The binder covered a largely helical face of an Hpt domain-containing protein from Pseudodesulfovibrio indicus, together with an adjoining strand near the target's N-terminus. Aliphatic and tyrosine side chains lined this surface, with charged residues among them. The binder was a nanobody, numbered here sequentially along its chain, as is the target. All structures and outcomes were computed, and none was checked by experiment.

Target sequence: MPRIPVTVDPELEPIMARYLDLRRQELIALKAALDKEDYDSVIEFGHTLKGNGSSYGFPRLSELGRELEGAGAARDRDAAIELAGEVGYFLDNVDITFG

Starting nanobody: QVQLVESGGGLVQAGDSLRVSCAGSGFTFSIYLMGWFRQAPGKEREFVASIIPNGDPLYADSVRGRFTISRDNAESMMYLQMNSLKPEDTAVYYCAAILYTRRAGGGTLKIGYWGQGTQVTVSS

This is the structural model for those sequences.
């Protein structure tokens, strides 16, 4: 997965840390929703991630959110599981430079 | 000319509520991640709350549950409702406009504009 480096104003570090931590918590809830085949929750997660990713400097998360929303609407469990994995990988491997 | 103008600061007692406002002009307010920061005397400026264009908020732990951020994109306004105020909330409160820009070789997230600040003083 190609990474796009993000240069962030140092005063925004607490915002970035809080944003990413919330997404990690939400990902845990998404995986639980997938176990229950709760696609309304998958759609909601996808929609929210689509809406906030680019604003915090992570356009890849917005793209993944859009794809998750679509997978949820289609009730496509295999696609949603794969996309949730991609979100997890991204969150574990973000590449931020403060400057 | 871009301006961010804070208002609504004042002197209140611990436990009181106060609402501060930020008016934006000279830029497309609705596309910015907007934020509140504060600076107490002798301390570094610190993050308080932020809000993205669609209204989804984010809070520093020290204010979560007590403060509520909101925005009105049609009026180019941002608000911070501060409840259960404590003496440690005493600070100059600044609004900021934050923009992500994508360029060749990567992206940048930076504070593009600052307001001049409004003083909030909480006495015991």
């Amino acid at each position: 997965m190609p990474r796009i480096p993000v240069t962030v104003d140092p005063e925004l570090e607490p915002i970035m840390a809080r944003y990413l931590d919330l997404r990690r918590q939400e990902l845990i809830a998404l995986k639980a929703a997938l176990d229950k085949e709760d696609y309304d929750s998958v759609i909601e997660f996808g929609h929210t991630l689509k809406g906030n990713g680019s604003s915090y400097g992570f356009p890849r998360l917005s793209e993944l959110g859009r794809e998750l929303e679509g997978a949820g609407a289609a009730r496509d469990r295999d696609a949603a599981i794969e996309l949730a994995g991609e979100v997890g990988y991204f969150l574990d491997n973000v590449d931020i430079t403060f400057g | 000319q871009v301006q961010l103008v804070e208002s609504g600061g004042g002197l209140v007692q611990a436990g009181d509520s106060l609402r501060v406002s930020c008016a934006g002009s000279g830029f497309t307010f609705s596309i910015y991640l907007m934020g509140w920061f504060r600076q107490a005397p002798g301390k570094e400026r610190e993050f308080v709350a932020s809000i993205i264009p669609n209204g989804d908020p984010l809070y520093a732990d020290s204010v979560r549950g007590r403060f509520t951020i909101s925005r009105d994109n049609a009026e180019s306004m941002m608000y911070l409702q501060m409840n259960s105020l404590k003496p440690e909330d005493t600070a100059v409160y600044y609004c900021a406009a934050i923009l992500y820009t994508r360029r060749a070789g990567g992206g940048t997230l930076k504070i593009g504009y600052w307001g001049q600040g409004t003083q909030v003083t909480v006495s015991s």

In the starting model, the binder's L33 in CDR1 and S50, I52 and L58 in CDR2 gathered around target Y56. CDR3 formed backbone hydrogen bonds with target P5, T7 and D9, and placed I98, L109 and I111 against target L12. Framework residues R45 and D61 made salt bridges to target E11 and R18, respectively. Each design below was one substitution in the template, meaning the best design up to that point.

## Design 1: I111V

Relative to the template, I111V in CDR3 was likely neutral for binding. Isoleucine had rested against target D9 and L12. Valine, one carbon smaller, kept the L12 contact and met D9 through a backbone hydrogen bond, so the extra carbon seemed dispensable. The template was unchanged.

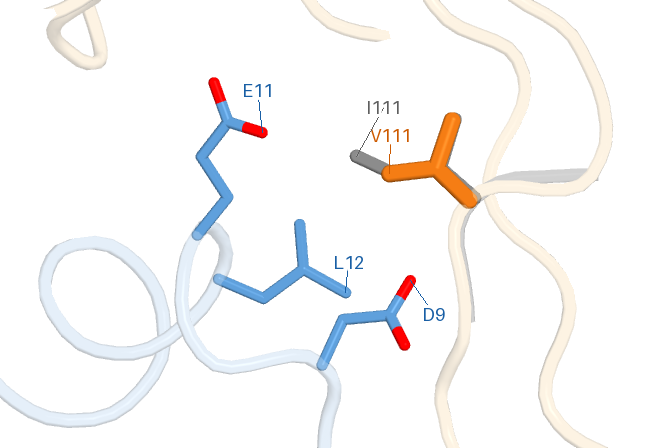
I111V beside target D9, E11 and L12, with the old side chain in gray, the new one in orange and the target's residues in blue. Dashes in these pictures mark polar contacts in a single prediction; some don't hold up in repeat predictions, and the text doesn't count them.

## Design 2: G107W

With G107W in CDR3, predicted binding went down. The glycine backbone had hydrogen-bonded to the backbones of target P5 and T7. Tryptophan kept only the T7 bond, and binder I111 lost its packing on target D9. A bulky residue may have disturbed the loop's fit along the strand, and glycine was retained.

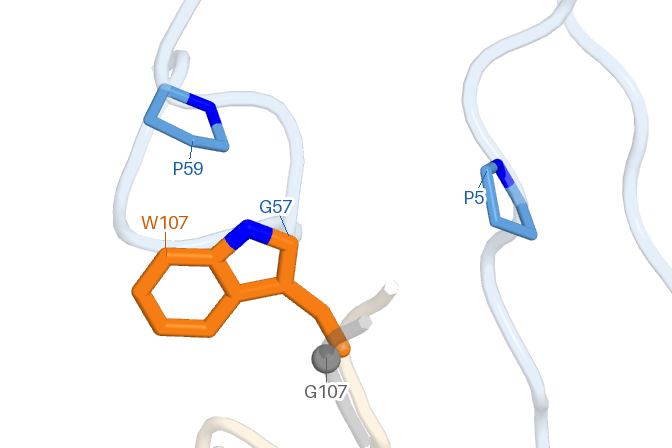
G107W shown with target P5, G57 and P59.

## Design 3: L33R

Engineered into the template, L33R in CDR1 was predicted to loosen binding greatly. Leucine had packed against target Y56, whereas the arginine variant could not be placed reliably on the target. A long, charged side chain probably suited this nonpolar contact poorly, and the substitution was dropped.

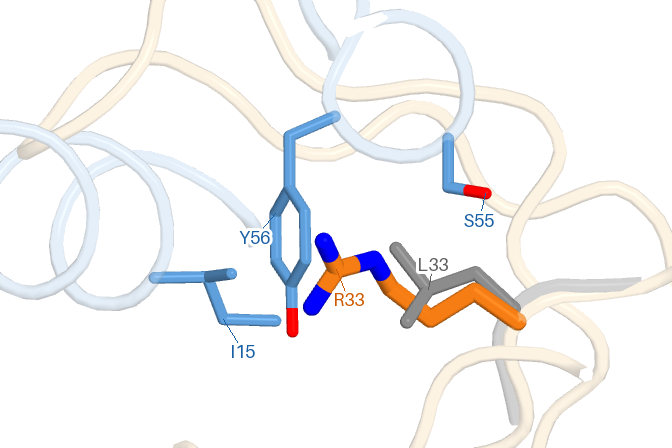
The L33R variant laid onto the earlier design's pose, with target I15, S55 and Y56.

## Design 4: L58K

The L58K variant's affinity was estimated to be far lower than the template's. This CDR2 leucine had lain among target I15, R18, Y19 and Y56, and with lysine the binding orientation became uncertain. Putting a positive charge into a mostly hydrophobic patch, next to an arginine, was a plausible cause. Leucine stayed.

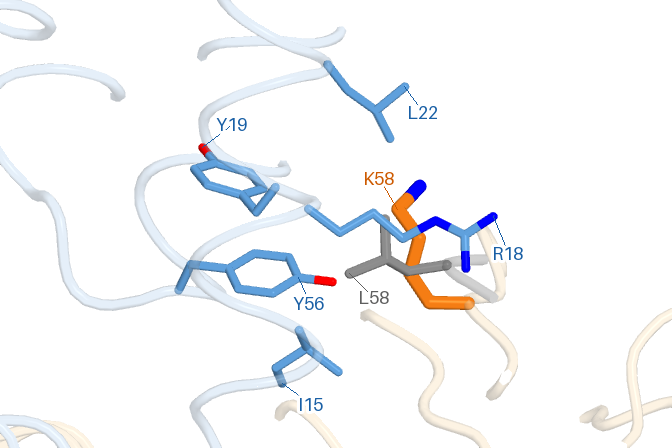
L58K among target I15, R18, Y19, L22 and Y56.

## Design 5: G107F

G107F was likely detrimental to binding compared with the template. Phenylalanine reached target P59 and kept the backbone bond to target T7, but it repeated tryptophan's losses: the bond to target P5 and binder I111's packing on target D9. The added ring contact apparently could not replace the backbone fit that glycine allowed, so G107 remained.

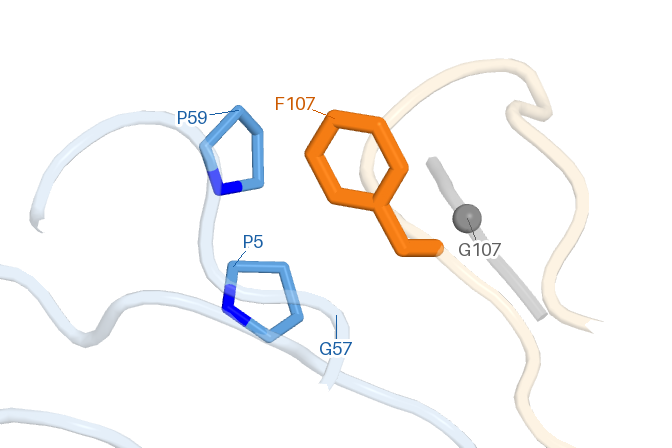
G107F alongside target P5, G57 and P59.

## Design 6: I52V

For I52V in CDR2, predicted binding rose sharply. Valine touched the same target residues as isoleucine, N52, S55 and Y56, and the gains appeared nearby. Binder L33 now packed on target S55, and binder D56 hydrogen-bonded to target N52. Removing one carbon may have let the surrounding loops settle closer to the helix. This design became the template.

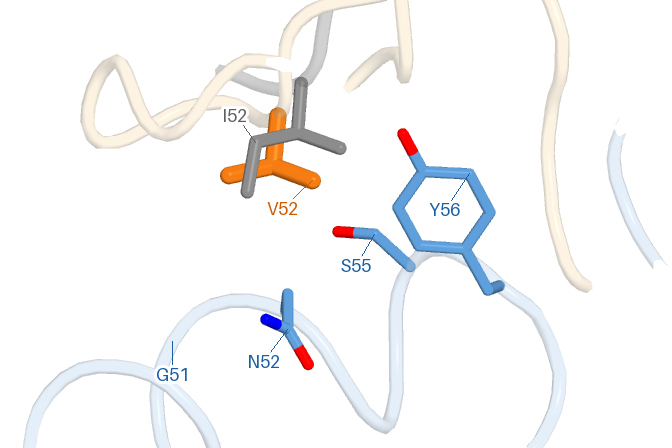
I52V facing target G51, N52, S55 and Y56.

## Design 7: I111V

Introduced into the V52 template, I111V was predicted to preserve binding. Here isoleucine both packed on target D9 and made a backbone hydrogen bond to it. Valine lost those interactions but still covered target L12, suggesting that the nonpolar contact mattered more. It was not carried forward.

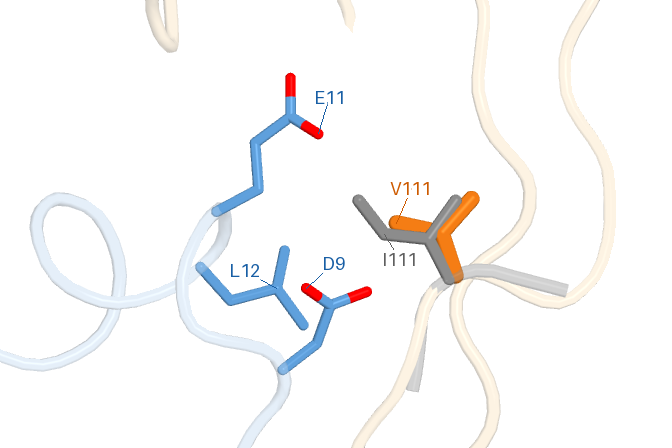
I111V in the V52 template, near target D9, E11 and L12.

## Design 8: K110R

The estimated affinity of the K110R variant was higher than the template's. Lysine at this CDR3 position had only grazed target D9 and L12. Arginine hydrogen-bonded to the backbone of G99, the last residue of the target chain. Its longer reach and broad guanidinium group probably made that bond possible while keeping the positive charge. R110 joined V52 in the template.

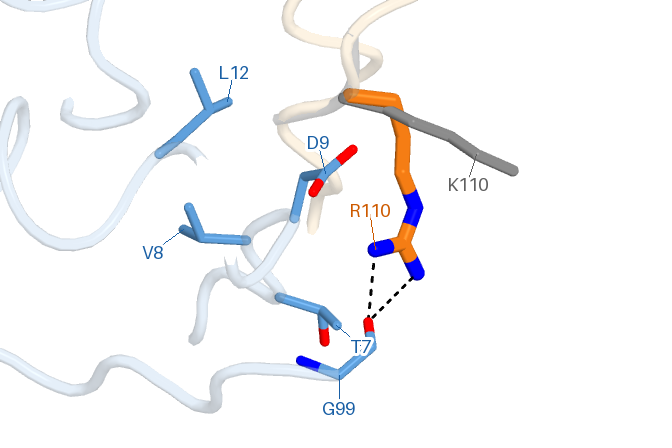
K110R with target T7, V8, D9, L12 and G99.

## Design 9: I98E

Relative to the template, I98E in CDR3 was likely very detrimental to binding. Isoleucine had packed on target L12, which glutamate scarcely reached, and binder Y100 lost its contact with target V6. A carboxylate is costly to remove from water and would gain little beside a leucine, which may explain the drop. The substitution was discarded.

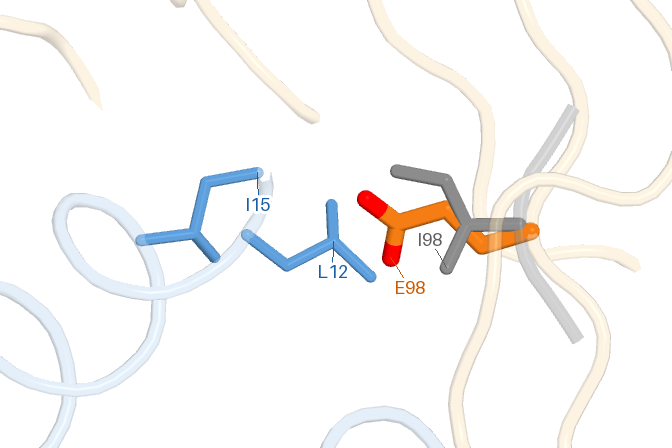
I98E near target L12 and I15.

## Design 10: G112D

With G112D in CDR3, predicted binding went up. Neither glycine nor aspartate touched the target consistently, so the contacts did not explain the gain. An effect on loop conformation or overall charge was possible but untested. D112 was carried forward with V52 and R110.

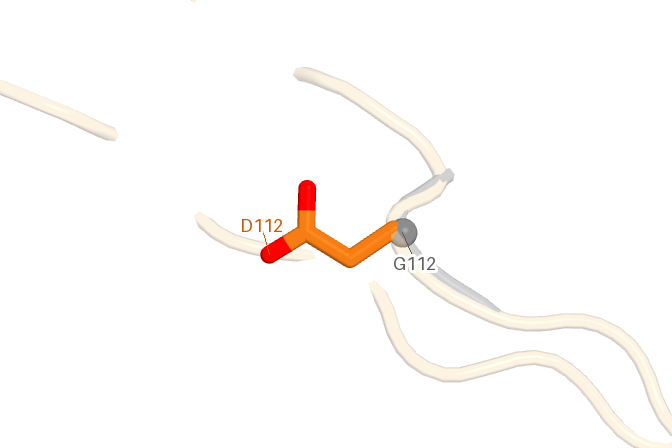
G112D, with no target residue close enough to be drawn.

## Design 11: I98V

Placed in the template, I98V was expected to maintain binding. Valine packed on target L12 as isoleucine had. Set beside the glutamate result, this suggested that the position needed hydrophobic character more than isoleucine's full length. The template kept I98.

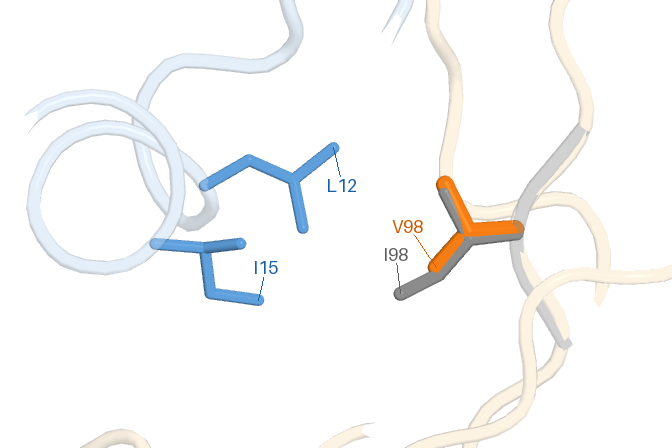
I98V beside target L12 and I15.

## Design 12: L58N

The L58N variant's affinity was estimated to be lower than the template's. Leucine by now packed against target R18, Y19, L22 and Y56, while asparagine only brushed these residues and target I15. Asparagine is close to leucine in shape but polar, so, as with lysine, the loss of a hydrophobic side chain was the likely problem. L58 was retained.

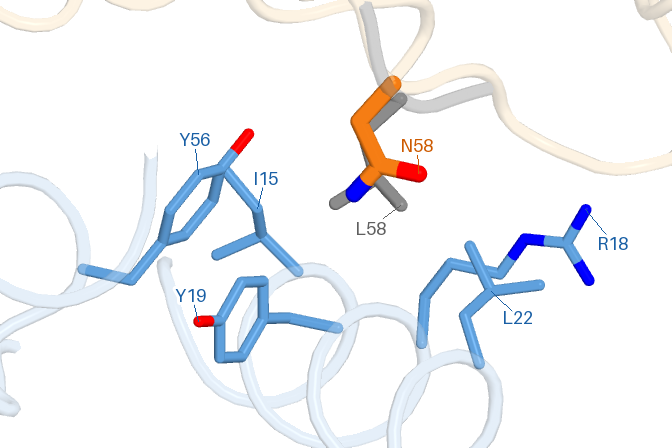
L58N surrounded by target I15, R18, Y19, L22 and Y56.

## Design 13: I98L

I98L was likely neutral for binding relative to the template. Leucine preserved isoleucine's packing on target L12 despite branching at a different carbon. The site thus appeared to accept several aliphatic shapes, and the template stayed as it was.

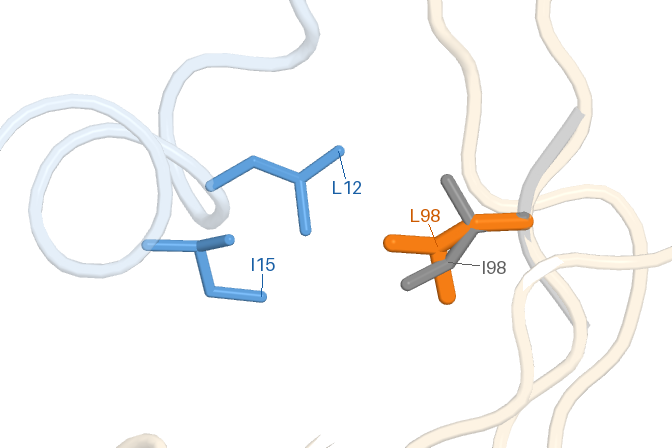
I98L next to target L12 and I15.

## Design 14: V52L

For V52L, predicted binding fell steeply. Leucine still touched target N52 and Y56 but lost target S55. Both contacts that had arrived with valine also disappeared: binder L33 on target S55, and the hydrogen bond from binder D56 to target N52. Since isoleucine had lacked them too, the space seemed to suit the smaller side chain. Valine was kept.

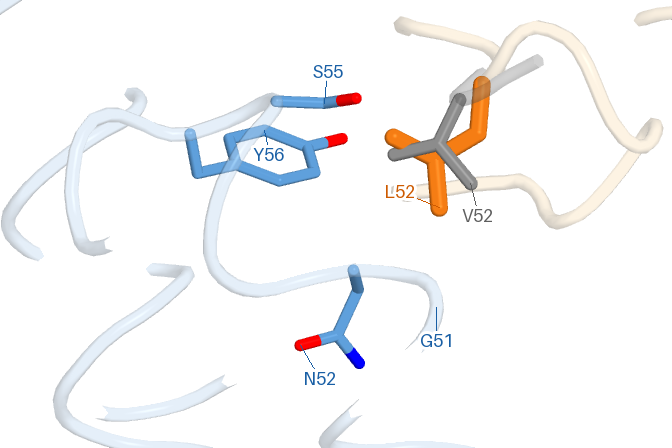
V52L against target G51, N52, S55 and Y56.

## Design 15: I111V

Engineered into the template carrying R110 and D112, I111V was predicted to leave binding about the same. Valine held on to target L12 and exchanged packing on target D9 for a backbone hydrogen bond. Binder R110 also gained packing and a salt bridge with D9. These additions brought no clear benefit, a reminder that an exposed salt bridge can be worth little. I111 stayed.

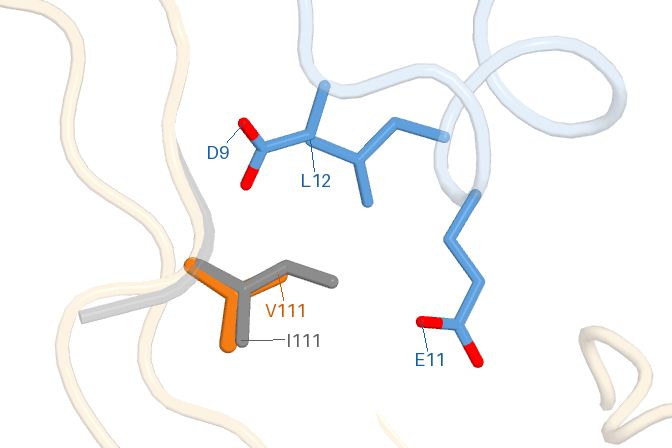
I111V in the template carrying R110 and D112, with target D9, E11 and L12.

## Design 16: I111T

The I111T variant's estimated affinity was far below the template's. Threonine made no lasting contact where isoleucine had packed on target D9 and L12, and the binder shifted. Binder Y100 moved from target V6 and P59 to S55 and Y56, binder F37 met target L12, and binder G107 lost its backbone bond to target P5.

Threonine is about the size of the tolerated valine but has a hydroxyl in place of a methyl. That pointed to polarity beside target L12 as the cause, and the substitution was not kept.

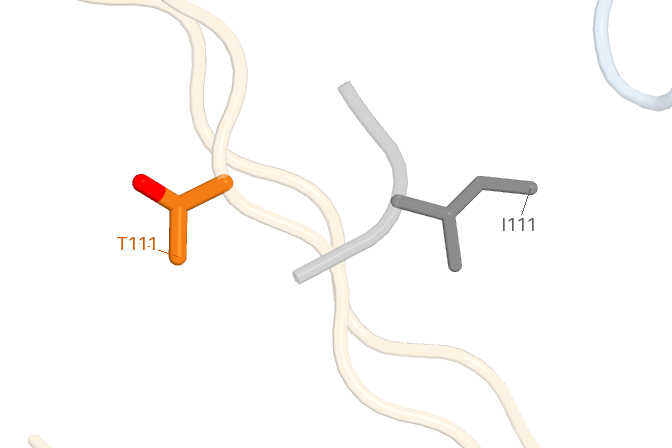
I111T, with the old binder laid onto the new pose and no target residue close enough to be drawn.

## Design 17: R102H

Compared with the template, R102H in CDR3 was likely neutral for binding. Arginine had leaned on target P59, and the shorter histidine had no persistent partner on the target. That contact therefore seemed to contribute little. The template was not changed.

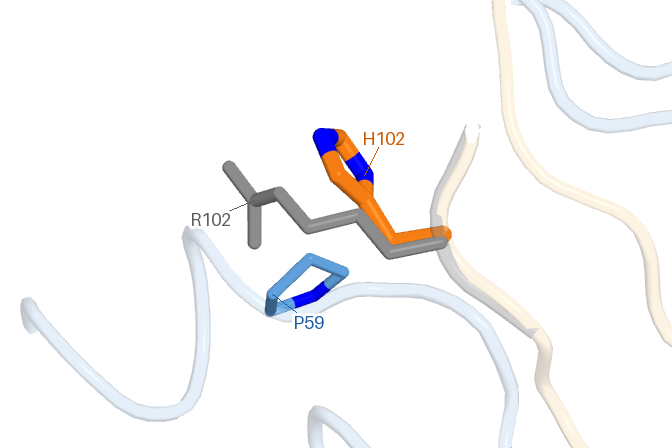
R102H shown with target P59.

## Design 18: P53R

With P53R in CDR2, predicted binding held about level. Proline had only skimmed target S55, and arginine formed no stable contact. Although next to the size-sensitive V52, this position accepted a large charged residue, probably because it lay at the rim of the interface. Proline remained.

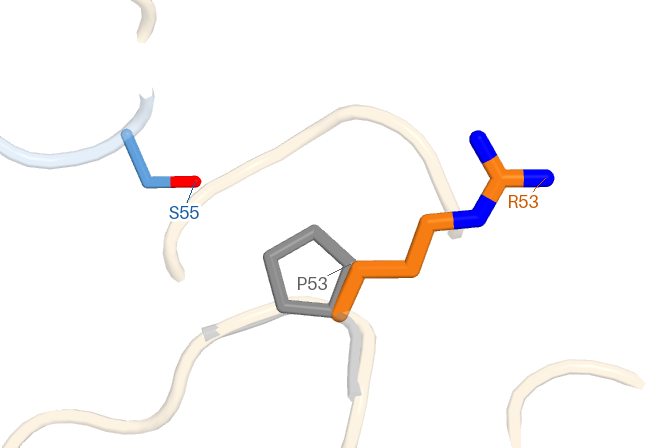
P53R near target S55.

## Design 19: Y59S

Built into the template, Y59S in CDR2 was predicted to preserve binding. Tyrosine and serine each hydrogen-bonded to target R18 through their own backbone, an interaction that needed no aromatic ring. The substitution was not adopted.

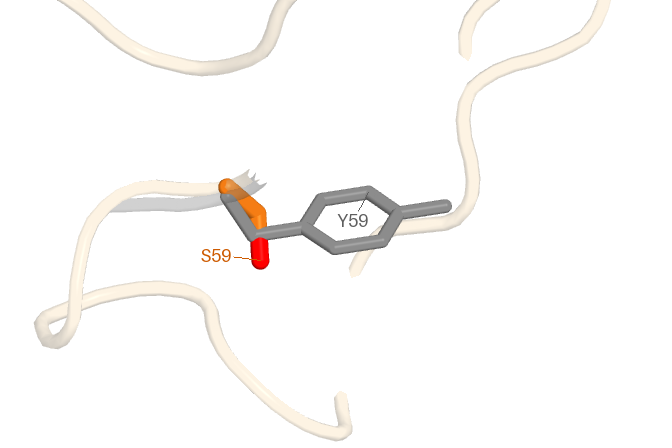
Y59S, with no target residue near enough to be drawn.

## The resulting design

The best design overall combined I52V, K110R and G112D. It was predicted to bind far better than the starting nanobody, and its interface was modelled with confidence.

Final sequence: QVQLVESGGGLVQAGDSLRVSCAGSGFTFSIYLMGWFRQAPGKEREFVASIVPNGDPLYADSVRGRFTISRDNAESMMYLQMNSLKPEDTAVYYCAAILYTRRAGGGTLRIDYWGQGTQVTVSS

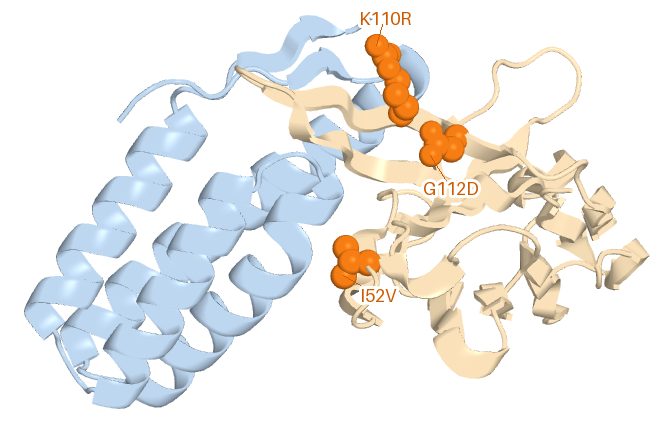
The whole final complex, with the target in pale blue, the binder in pale orange and the side chains that differ from the start as orange spheres.

## What the predictions favored

The predictions favored nonpolar coverage of two target patches. Around target S55 and Y56, the binder did best with leucine at 33, a compact valine at 52, and leucine at 58 extending toward target Y19 and L22. Around target L12, binder positions 98 and 111 needed aliphatic side chains, with isoleucine, valine or leucine serving at 98 and isoleucine or valine at 111.

Along the target strand, glycine at binder 107 supported backbone pairing with target P5 and T7. Arginine was preferred at binder 110, where it reached target G99, and aspartate at 112 helped for reasons the contacts left open. Binder L109's backbone bonds and packing, S50's hydrogen bond to target Y56, and the R45 and D61 salt bridges persisted but were never varied. Binder positions 53, 59 and 102 each tolerated the one change tried.

The substitutions to avoid, on these predictions, were charged or polar side chains at binder 33, 58, 98 and 111, aromatic bulk at 107, and side chains larger than valine at 52.